Computed effects of mutations in a nanobody against the endonuclease YhcR

Target, endonuclease YhcR from Flavobacteriales: MKQLNVIGQTISKTHLKIEKYNDGDGIFVKNLITNEVIEIRFYGIDAPELTPCKKLKQDELETSVSGRLLIELGYKSLEFLKTLAQINDPVTLIQERDNTKDKYGRTLGYLILKDGRIINEEMIKFGFAKAYNKIHCNQLPLYQELNLKAKSEGLGLYSYVKNF
Starting nanobody (VHH), numbered sequentially along the chain: EVQLVESGGGLVQAGGSLRLSCAASGSISNALMMGWYRQAPGKQRVVVASILASGITFYSNSVKGRFTISRDNAKNTVYLQMNSLKPEDTAVYYCWLVSTSGRRYWGQGTQVTVSS

In silico complex, binder last:
Amino acid sequence: MKQLNVIGQTISKTHLKIEKYNDGDGIFVKNLITNEVIEIRFYGIDAPELTPCKKLKQDELETSVSGRLLIELGYKSLEFLKTLAQINDPVTLIQERDNTKDKYGRTLGYLILKDGRIINEEMIKFGFAKAYNKIHCNQLPLYQELNLKAKSEGLGLYSYVKNF
Amino acid sequence: EVQLVESGGGLVQAGGSLRLSCAASGSISNALMMGWYRQAPGKQRVVVASILASGITFYSNSVKGRFTISRDNAKNTVYLQMNSLKPEDTAVYYCWLVSTSGRRYWGQGTQVTVSS
Repeated sequence: MKQLNVIGQTISKTHLKIEKYNDGDGIFVKNLITNEVIEIRFYGIDAPELTPCKKLKQDELETSVSGRLLIELGYKSLEFLKTLAQINDPVTLIQERDNTKDKYGRTLGYLILKDGRIINEEMIKFGFAKAYNKIHCNQLPLYQELNLKAKSEGLGLYSYVKNF
Repeated sequence: EVQLVESGGGLVQAGGSLRLSCAASGSISNALMMGWYRQAPGKQRVVVASILASGITFYSNSVKGRFTISRDNAKNTVYLQMNSLKPEDTAVYYCWLVSTSGRRYWGQGTQVTVSS
């Protein structure tokens, strides 16, 4: 069983279920007690965008991969996420106490599956997201190592491109 | 623990076909991913084809359109149909599987040699 090993104080939020998908680096969960639906942005990872936007244009410049291909890859990341976690699956949100929201007000966190697997980590481990320091987290060094390994093996999106 | 045994490798002339099989010691129906790596002499092992539990398939650009991955859950077997083989496809091909717990397993490999 995998275990989240985060240095520092964390906040654990239970009684959540997956409500709907967003993209490869975010998902919506529902609080079963309050019925509030919350958008979660996964710590420390980035997946390609699903639609044209400023971030997509920046990604094109940084990777030399066309925006059209990046969008296709973003949908592949989403498909892998759907394999890991189903609508209505129970999850636990773990947050780092001093880093709970981004500048857009999105809730940041690690999402933990019933069996103890961490969605953030699984996305990188199998090459469907990259380590991303702009959504910082204490697990980032581990994610950078996992990212390099997935890239070297050509896993996931790295079967199509060298960078995304 | 899952054991994987590959078969179907061999020597073939360019343009030919081979079908690789990978028998698993346990059920593959719930595996997160299954697929085939290959390792050419002096190179790192890279994925050539994979299939998700949902049935969605992925192929490297070098094999897309020529190779087809499939599975038979009743026989706990994964296949790789390799058509229009090229000398650059020469490698040891490894079956691999990611279990429901996220652990990766590899077989011992089968040699594919494509002569020009």

Every structure and every effect on binding reported here was computed, by a structure prediction model and from how it scored the interface; nothing was measured.

1. The first variant carried p.Phe58Leu, in CDR2. The mutation left computed binding essentially unchanged, and the starting sequence stayed the working design. Phe58 had packed on the target's Lys76, Phe128 and Tyr160, and Leu58 packed on the same three residues. Elsewhere in the binder, Ala53 gained packing on Thr83 and Tyr59 gained a backbone hydrogen bond to Tyr160, while Tyr37 lost its hydrogen bond to Glu153 and Val47 its packing on Leu155. A likely reason for the small effect is that leucine, though smaller and not aromatic, is still hydrophobic enough to cover this patch.

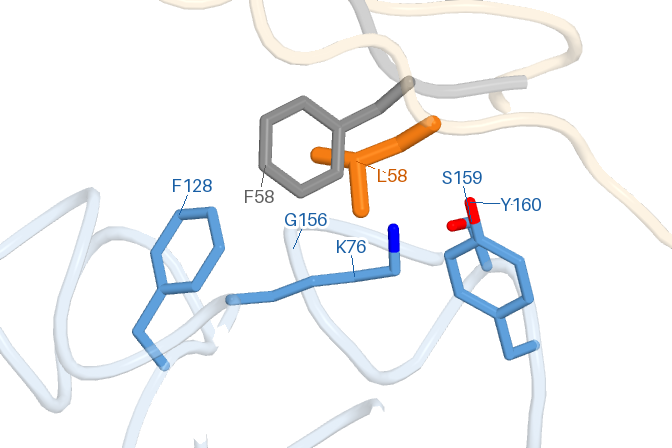
Close-up of p.Phe58Leu, with the old side chain in gray, the new one in orange and the target's Lys76, Phe128, Gly156, Ser159 and Tyr160 in blue. Here and below, any dashes link polar atoms that lie close in one sampled model; the text counts only contacts that most of the models share.

2. The next variant had p.Gly102Ser, in CDR3. Computed binding went up by a large margin, and the mutation was carried forward. Gly102 had made only slight contact with the target's Arg117, Glu122, Lys125 and Phe126. Ser102 formed hydrogen bonds to Arg117 and Glu122 and packed on Phe126. Glycine has no side chain to offer, so the gain probably reflects the small polar group that serine brought to two charged residues.

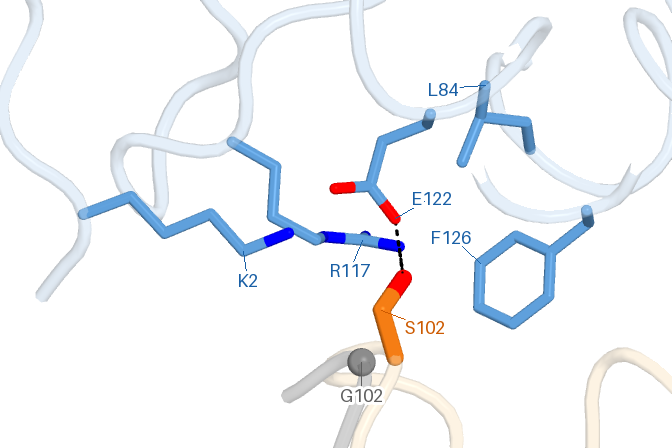
Close-up of p.Gly102Ser, with the target's Lys2, Leu84, Arg117, Glu122 and Phe126 drawn.

3. In CDR2, p.Tyr59His was introduced into the working design. It was favored by the calculation, by a clear but not large margin, and was kept. The contacts do not explain why: Tyr59 had only grazed the target's Ser159 and Tyr160, and His59 did no more. Histidine is smaller than tyrosine and still aromatic, but nothing in the modelled interface ties either property to the gain.

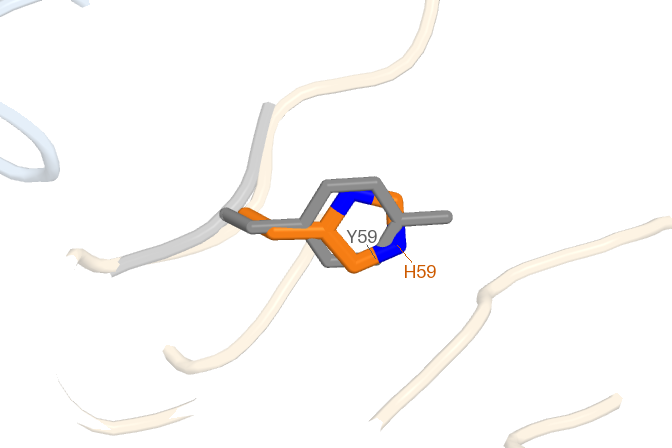
Close-up of p.Tyr59His; no target residue is close enough to be drawn.

4. Two CDR2 mutations were combined in this variant, p.Ser54Tyr and p.Thr57Ile. Together they were strongly disfavored by the calculation, and the working design was unchanged. Ser54 had lightly touched the target's Glu79 and Thr83, and Thr57 had lightly touched Lys76 and Tyr160. With both replaced, the model no longer placed the binder with confidence, so no new contacts can be described. Both new side chains are bulkier than the old ones, and crowding is a plausible cause, but the pair does not show which mutation did the harm.

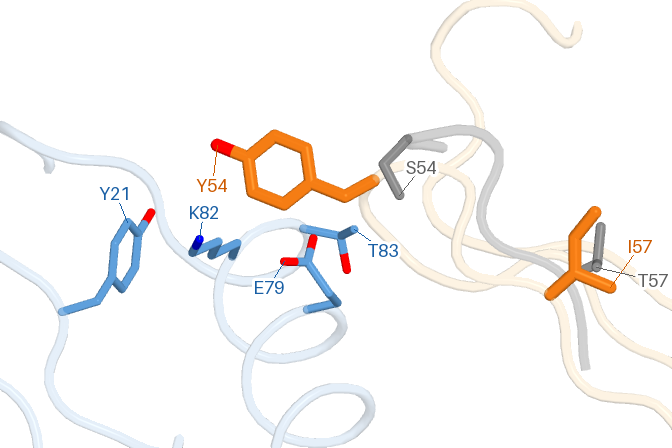
Close-up of p.Ser54Tyr and p.Thr57Ile, laid onto the earlier design's pose, with the target's Tyr21, Glu79, Lys82 and Thr83 drawn.

5. Position 58 was mutated again, this time as p.Phe58Trp. The change was predicted to impair binding severely, and Phe58 was retained. In the working design this residue still packed on the target's Lys76, Phe128 and Tyr160; with tryptophan the model offered no reliable pose. Tryptophan is aromatic and largely hydrophobic, as phenylalanine is, so its greater size is the likelier problem.

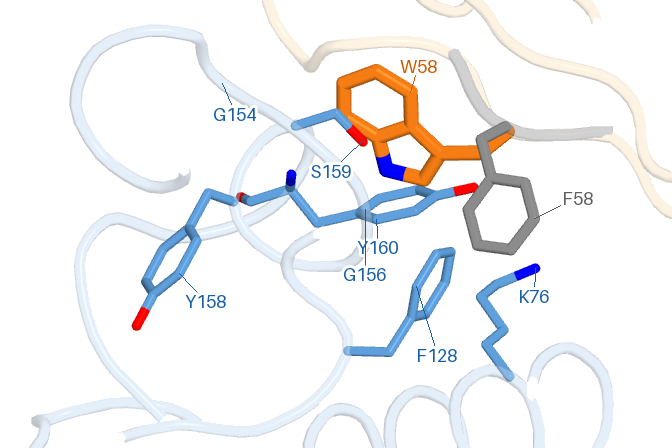
Close-up of p.Phe58Trp, laid onto the earlier design's pose, with the target's Lys76, Phe128, Gly154, Gly156, Tyr158, Ser159 and Tyr160 drawn.

6. This variant joined two CDR3 mutations, p.Trp96Gln and p.Ser101Ile. Computed binding fell sharply, and neither was carried forward. Trp96 had packed on the target's Leu155, whereas Ser101 had made only faint contact with Asp115 and Arg117. The position of the binder became uncertain once both were changed. Glutamine would be a poor substitute for a large aromatic side chain against leucine, and isoleucine brings a hydrophobic group near two charged residues. Either could have contributed, and the result does not separate them.

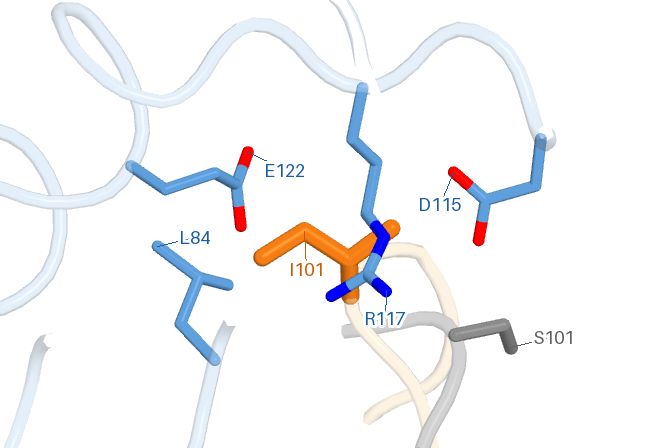
Close-up of p.Ser101Ile, laid onto the earlier design's pose, with the target's Leu84, Asp115, Arg117 and Glu122 drawn.

7. Here p.Leu32Thr in CDR1 was paired with p.Phe58Met in CDR2. The pair was predicted to impair binding, plainly though not drastically, and the working design stood. Leu32 had packed on the target's Thr83 and Leu84; Thr32 packed on Phe80 instead. Met58 kept the packing on Phe128 and Tyr160 but lost that on Lys76. In CDR3, Ser102 also lost its hydrogen bond to Arg117 and its packing on Phe126. Those losses may account for the lower ranking, but they cannot be assigned to one mutation.

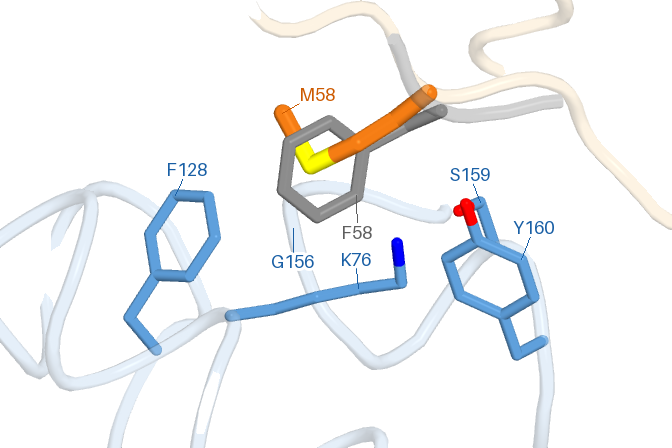
Close-up of p.Phe58Met, with the target's Lys76, Phe128, Gly156, Ser159 and Tyr160 drawn.

8. p.Phe58Leu was tried once more, now in a working design that already held Ser102 and His59. This time the mutation was favored by the calculation, by a clear margin, and Leu58 was adopted. It kept the packing on the target's Lys76, Phe128 and Tyr160 and added Gly156. The same substitution had made almost no difference in the starting sequence, so its computed value seems to depend on the surrounding binder residues. Whether the extra contact with Gly156 accounts for the gain is uncertain.

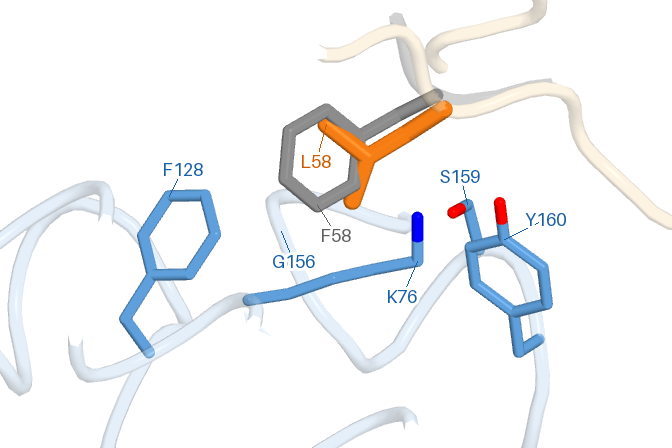
Close-up of p.Phe58Leu in the later working design, with the target's Lys76, Phe128, Gly156, Ser159 and Tyr160 drawn.

9. The CDR3 mutation p.Thr100Pro followed. It was neither favored nor disfavored to any real extent, and Thr100 was kept. Both residues used their backbone to hydrogen-bond to the target's Arg117, which probably explains why the side chain could be exchanged at little cost. Other contacts shifted: Ser60 gained packing on Ser159, while Leu32 lost packing on Leu84 and Tyr37 lost its hydrogen bond to Glu153.

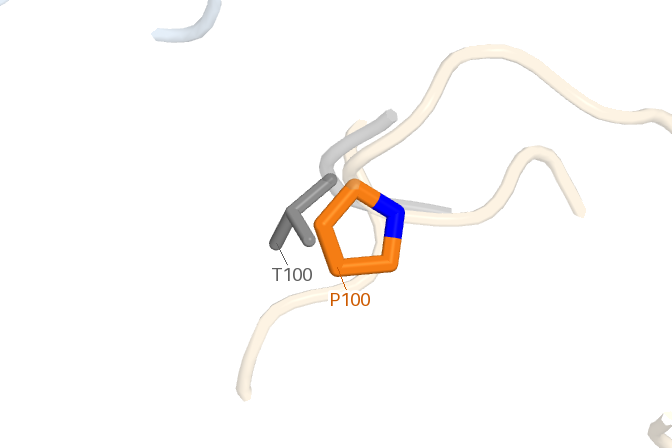
Close-up of p.Thr100Pro; no target residue is close enough to be drawn.

10. Two charged residues entered together in the next variant, through p.Leu32Glu in CDR1 and p.Leu58Arg in CDR2. The combination was strongly disfavored, and both leucines remained. Leu32 had packed on the target's Thr83 and Leu84, and Leu58 on Lys76, Phe128, Gly156 and Tyr160. The model gave no dependable pose for the variant. Charge fits poorly where these leucines made hydrophobic contacts, and Arg58 would also lie near the like-charged Lys76. The separate contributions remain unknown.

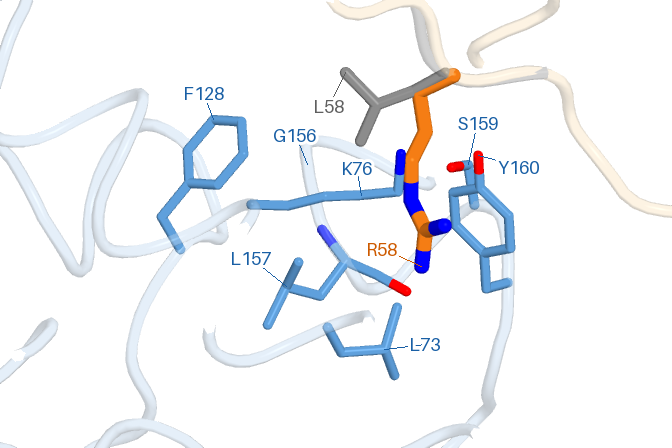
Close-up of p.Leu58Arg, laid onto the earlier design's pose, with the target's Leu73, Lys76, Phe128, Gly156, Leu157, Ser159 and Tyr160 drawn.

11. Position 32 in CDR1 was then changed alone, by p.Leu32Tyr. Predicted binding dropped by a large margin, and Leu32 was retained. The leucine had rested against the target's Thr83 and Leu84, but with tyrosine no settled arrangement of the two proteins emerged. Tyrosine is larger and carries a polar hydroxyl, so it may simply not fit the space that leucine fills.

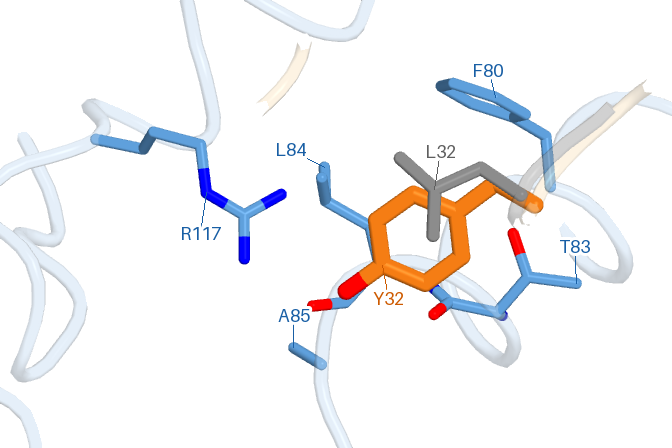
Close-up of p.Leu32Tyr, laid onto the earlier design's pose, with the target's Phe80, Thr83, Leu84, Ala85 and Arg117 drawn.

12. p.His59Met, in CDR2, brought no meaningful change in computed binding, so His59 stayed in the working design. Like histidine, methionine made only marginal contact with the target's Ser159 and Tyr160. Arg104, in the binder's CDR3, gained packing on Phe126, without a visible benefit to the ranking. With so little contact at position 59, a modest response to the change of side chain is unsurprising.

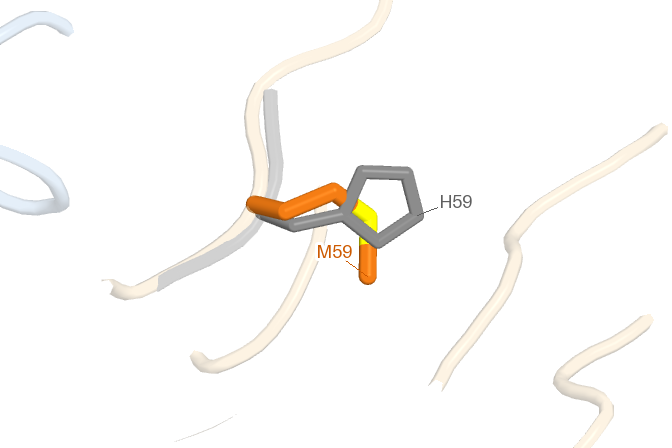
Close-up of p.His59Met; no target residue is close enough to be drawn.

13. The single CDR3 mutation p.Arg104Pro was predicted to impair binding severely and was not carried forward. Arg104 had formed a salt bridge with the target's Glu153. Proline has no charge with which to replace it, and the model lost confidence in the pose. Proline also restricts the backbone, so the loss of the salt bridge need not be the whole explanation.

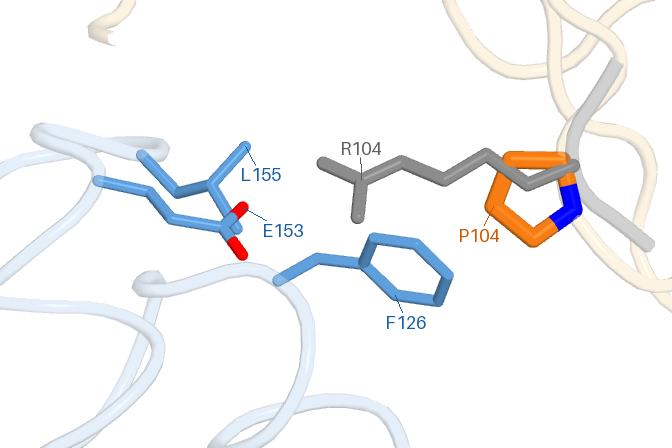
Close-up of p.Arg104Pro, laid onto the earlier design's pose, with the target's Phe126, Glu153 and Leu155 drawn.

14. In this variant p.Leu52Glu, in CDR2, was combined with p.Arg104Met, in CDR3. The calculation strongly disfavored the pair, and the working design did not change. Leu52 had packed on the target's Glu79 and Phe80, while Arg104 had held its salt bridge with Glu153. No credible pose was obtained for the variant. Glu52 would set a negative charge beside the negative Glu79, a likely source of trouble, though the simultaneous change at position 104 prevents a firm assignment.

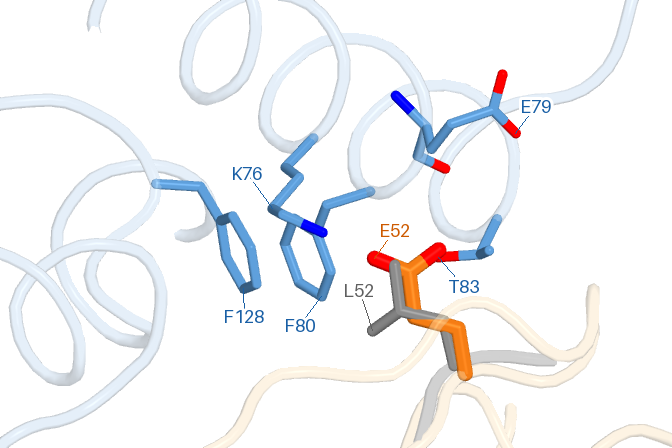
Close-up of p.Leu52Glu, laid onto the earlier design's pose, with the target's Lys76, Glu79, Phe80, Thr83 and Phe128 drawn.

15. p.Met34Val in CDR1 and p.Arg104Glu in CDR3 were introduced together. Computed binding went up clearly, and both mutations joined the working design. Neither Met34 nor Val34 made a steady contact with the target. Arg104 gave up its salt bridge with Glu153, and Glu104 instead lay in slight contact with Lys125 and Phe126. Gln44, in the framework, gained packing on Ser152, while Leu58 lost its packing on Gly156. Glutamate's charge is opposite to that of Lys125, which may have helped, but the gain belongs to the pair. It also shows that the salt bridge was not indispensable in this context.

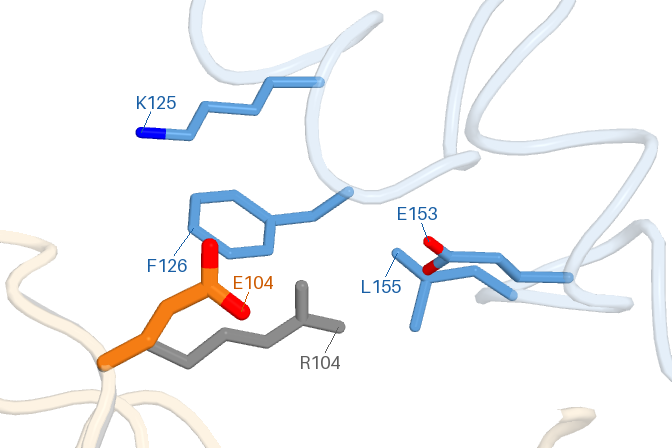
Close-up of p.Arg104Glu, with the target's Lys125, Phe126, Glu153 and Leu155 drawn.

16. Position 52 in CDR2 was next tested alone, with p.Leu52Asn. The mutation was predicted to impair binding by a large margin, and Leu52 was kept. In the working design it now packed on the target's Glu79, Phe80 and Phe128. With asparagine in its place, the complex could not be modelled reliably. Asparagine is polar and uncharged, so the result suggests that this site needs a hydrophobic side chain against the two phenylalanines, and not merely the absence of negative charge.

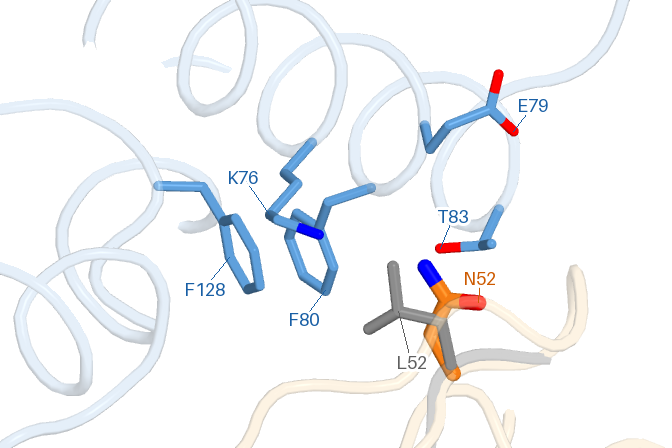
Close-up of p.Leu52Asn, laid onto the earlier design's pose, with the target's Lys76, Glu79, Phe80, Thr83 and Phe128 drawn.

17. The CDR3 mutation p.Ser102Pro caused a large fall in computed binding, and Ser102 remained. The serine had hydrogen-bonded to the target's Arg117 and Glu122 and packed on Phe126. Pro102 packed on Arg117 but kept none of those earlier interactions. Proline lacks serine's hydroxyl group, which probably accounts for much of the loss.

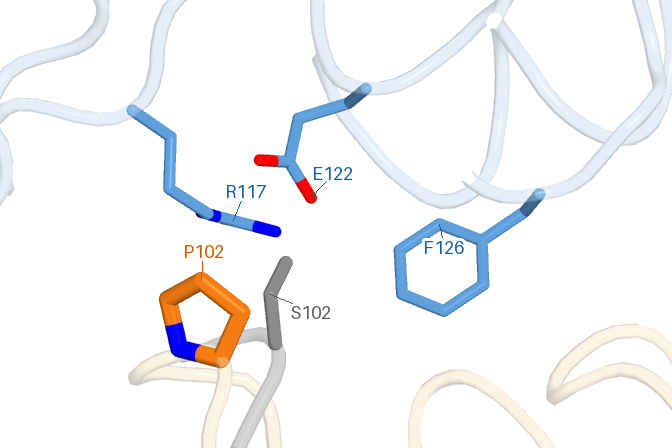
Close-up of p.Ser102Pro, with the target's Arg117, Glu122 and Phe126 drawn.

18. Next door in CDR3, p.Ser101Ala left predicted binding about where it was, and the working design kept Ser101. Both serine and alanine only skimmed the target's Asp115 and Arg117. The serine hydroxyl had no evident role there, so its removal would be expected to matter little.

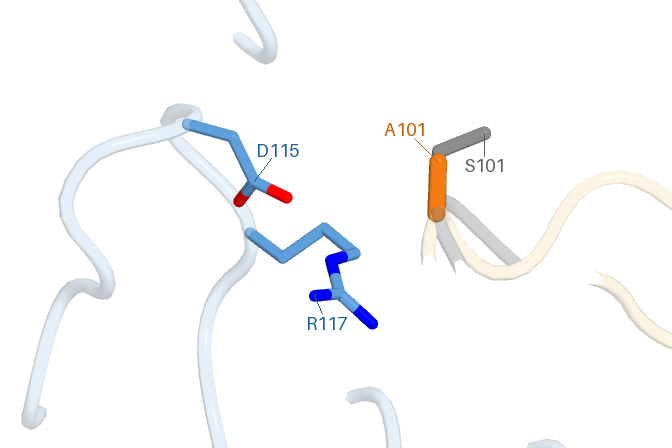
Close-up of p.Ser101Ala, with the target's Asp115 and Arg117 drawn.

The best design overall was the working design reached with p.Met34Val and p.Arg104Glu, which also carried p.Gly102Ser, p.Tyr59His and p.Phe58Leu. It was predicted to bind far better than the starting sequence, and its modelled interface was confident.

Final nanobody: EVQLVESGGGLVQAGGSLRLSCAASGSISNALMVGWYRQAPGKQRVVVASILASGITLHSNSVKGRFTISRDNAKNTVYLQMNSLKPEDTAVYYCWLVSTSSREYWGQGTQVTVSS

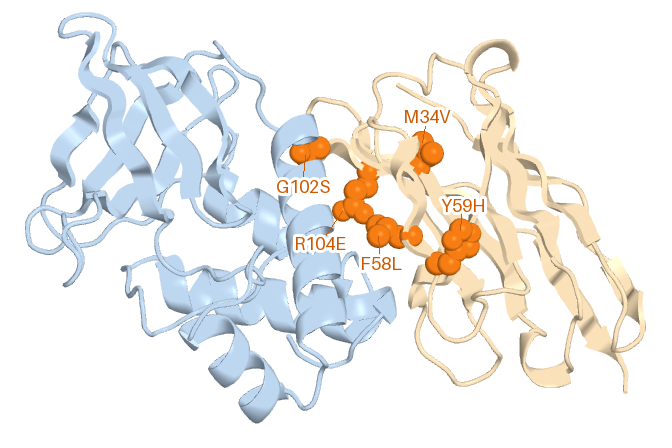
The whole final complex, with the target in pale blue, the binder in pale orange and the side chains that differ from the start shown as orange spheres.

The predictions favor a binder that sets hydrophobic side chains against the target's Phe80, Phe126 and Phe128 and meets the polar and charged residues around them with hydrogen bonds. In the final model, Met33 packed on all three phenylalanines, Leu52 on Phe80 and Phe128, and Val98 on Phe126. Trp96 covered Phe126 and Leu155. Of these, only Leu52 was tested alone, and it did not tolerate asparagine.

Positions 32 and 58 appear to want hydrophobic side chains of moderate size. Leu32 packed on Thr83 and Leu84, and tyrosine alone was strongly disfavored there; threonine and glutamate also did poorly, but only in paired variants. At position 58, beside Lys76, Phe128 and Tyr160, leucine was equal to or better than phenylalanine depending on the background, and tryptophan was strongly disfavored. Methionine and arginine appeared only in unfavorable pairs.

Position 102 favors a small side chain that can hydrogen-bond to Arg117 and Glu122: serine far outranked both glycine and proline. Position 100 contributes through its backbone and accepted proline. Along the framework, Val47 paired with Glu153 through backbone hydrogen bonds, while Tyr37, Gln44 and Asn61 hydrogen-bonded to Glu153, Ser152 and the Ser159–Tyr160 stretch. These framework positions were never varied, so their importance is inferred from contacts alone.

At position 104, proline is best avoided. Glutamate was acceptable alongside Val34, but its own effect is unresolved. Positions 59 and 101 touch the target only lightly. Histidine was favored over tyrosine at 59 for reasons the contacts do not show, and methionine matched it; alanine was tolerated at 101. More generally, the predictions advise against polar replacements for Leu52 and oversized ones at 32 and 58, and they suggest caution with charge at these hydrophobic sites and with added bulk at 54 and 57, where the evidence comes from combined mutations.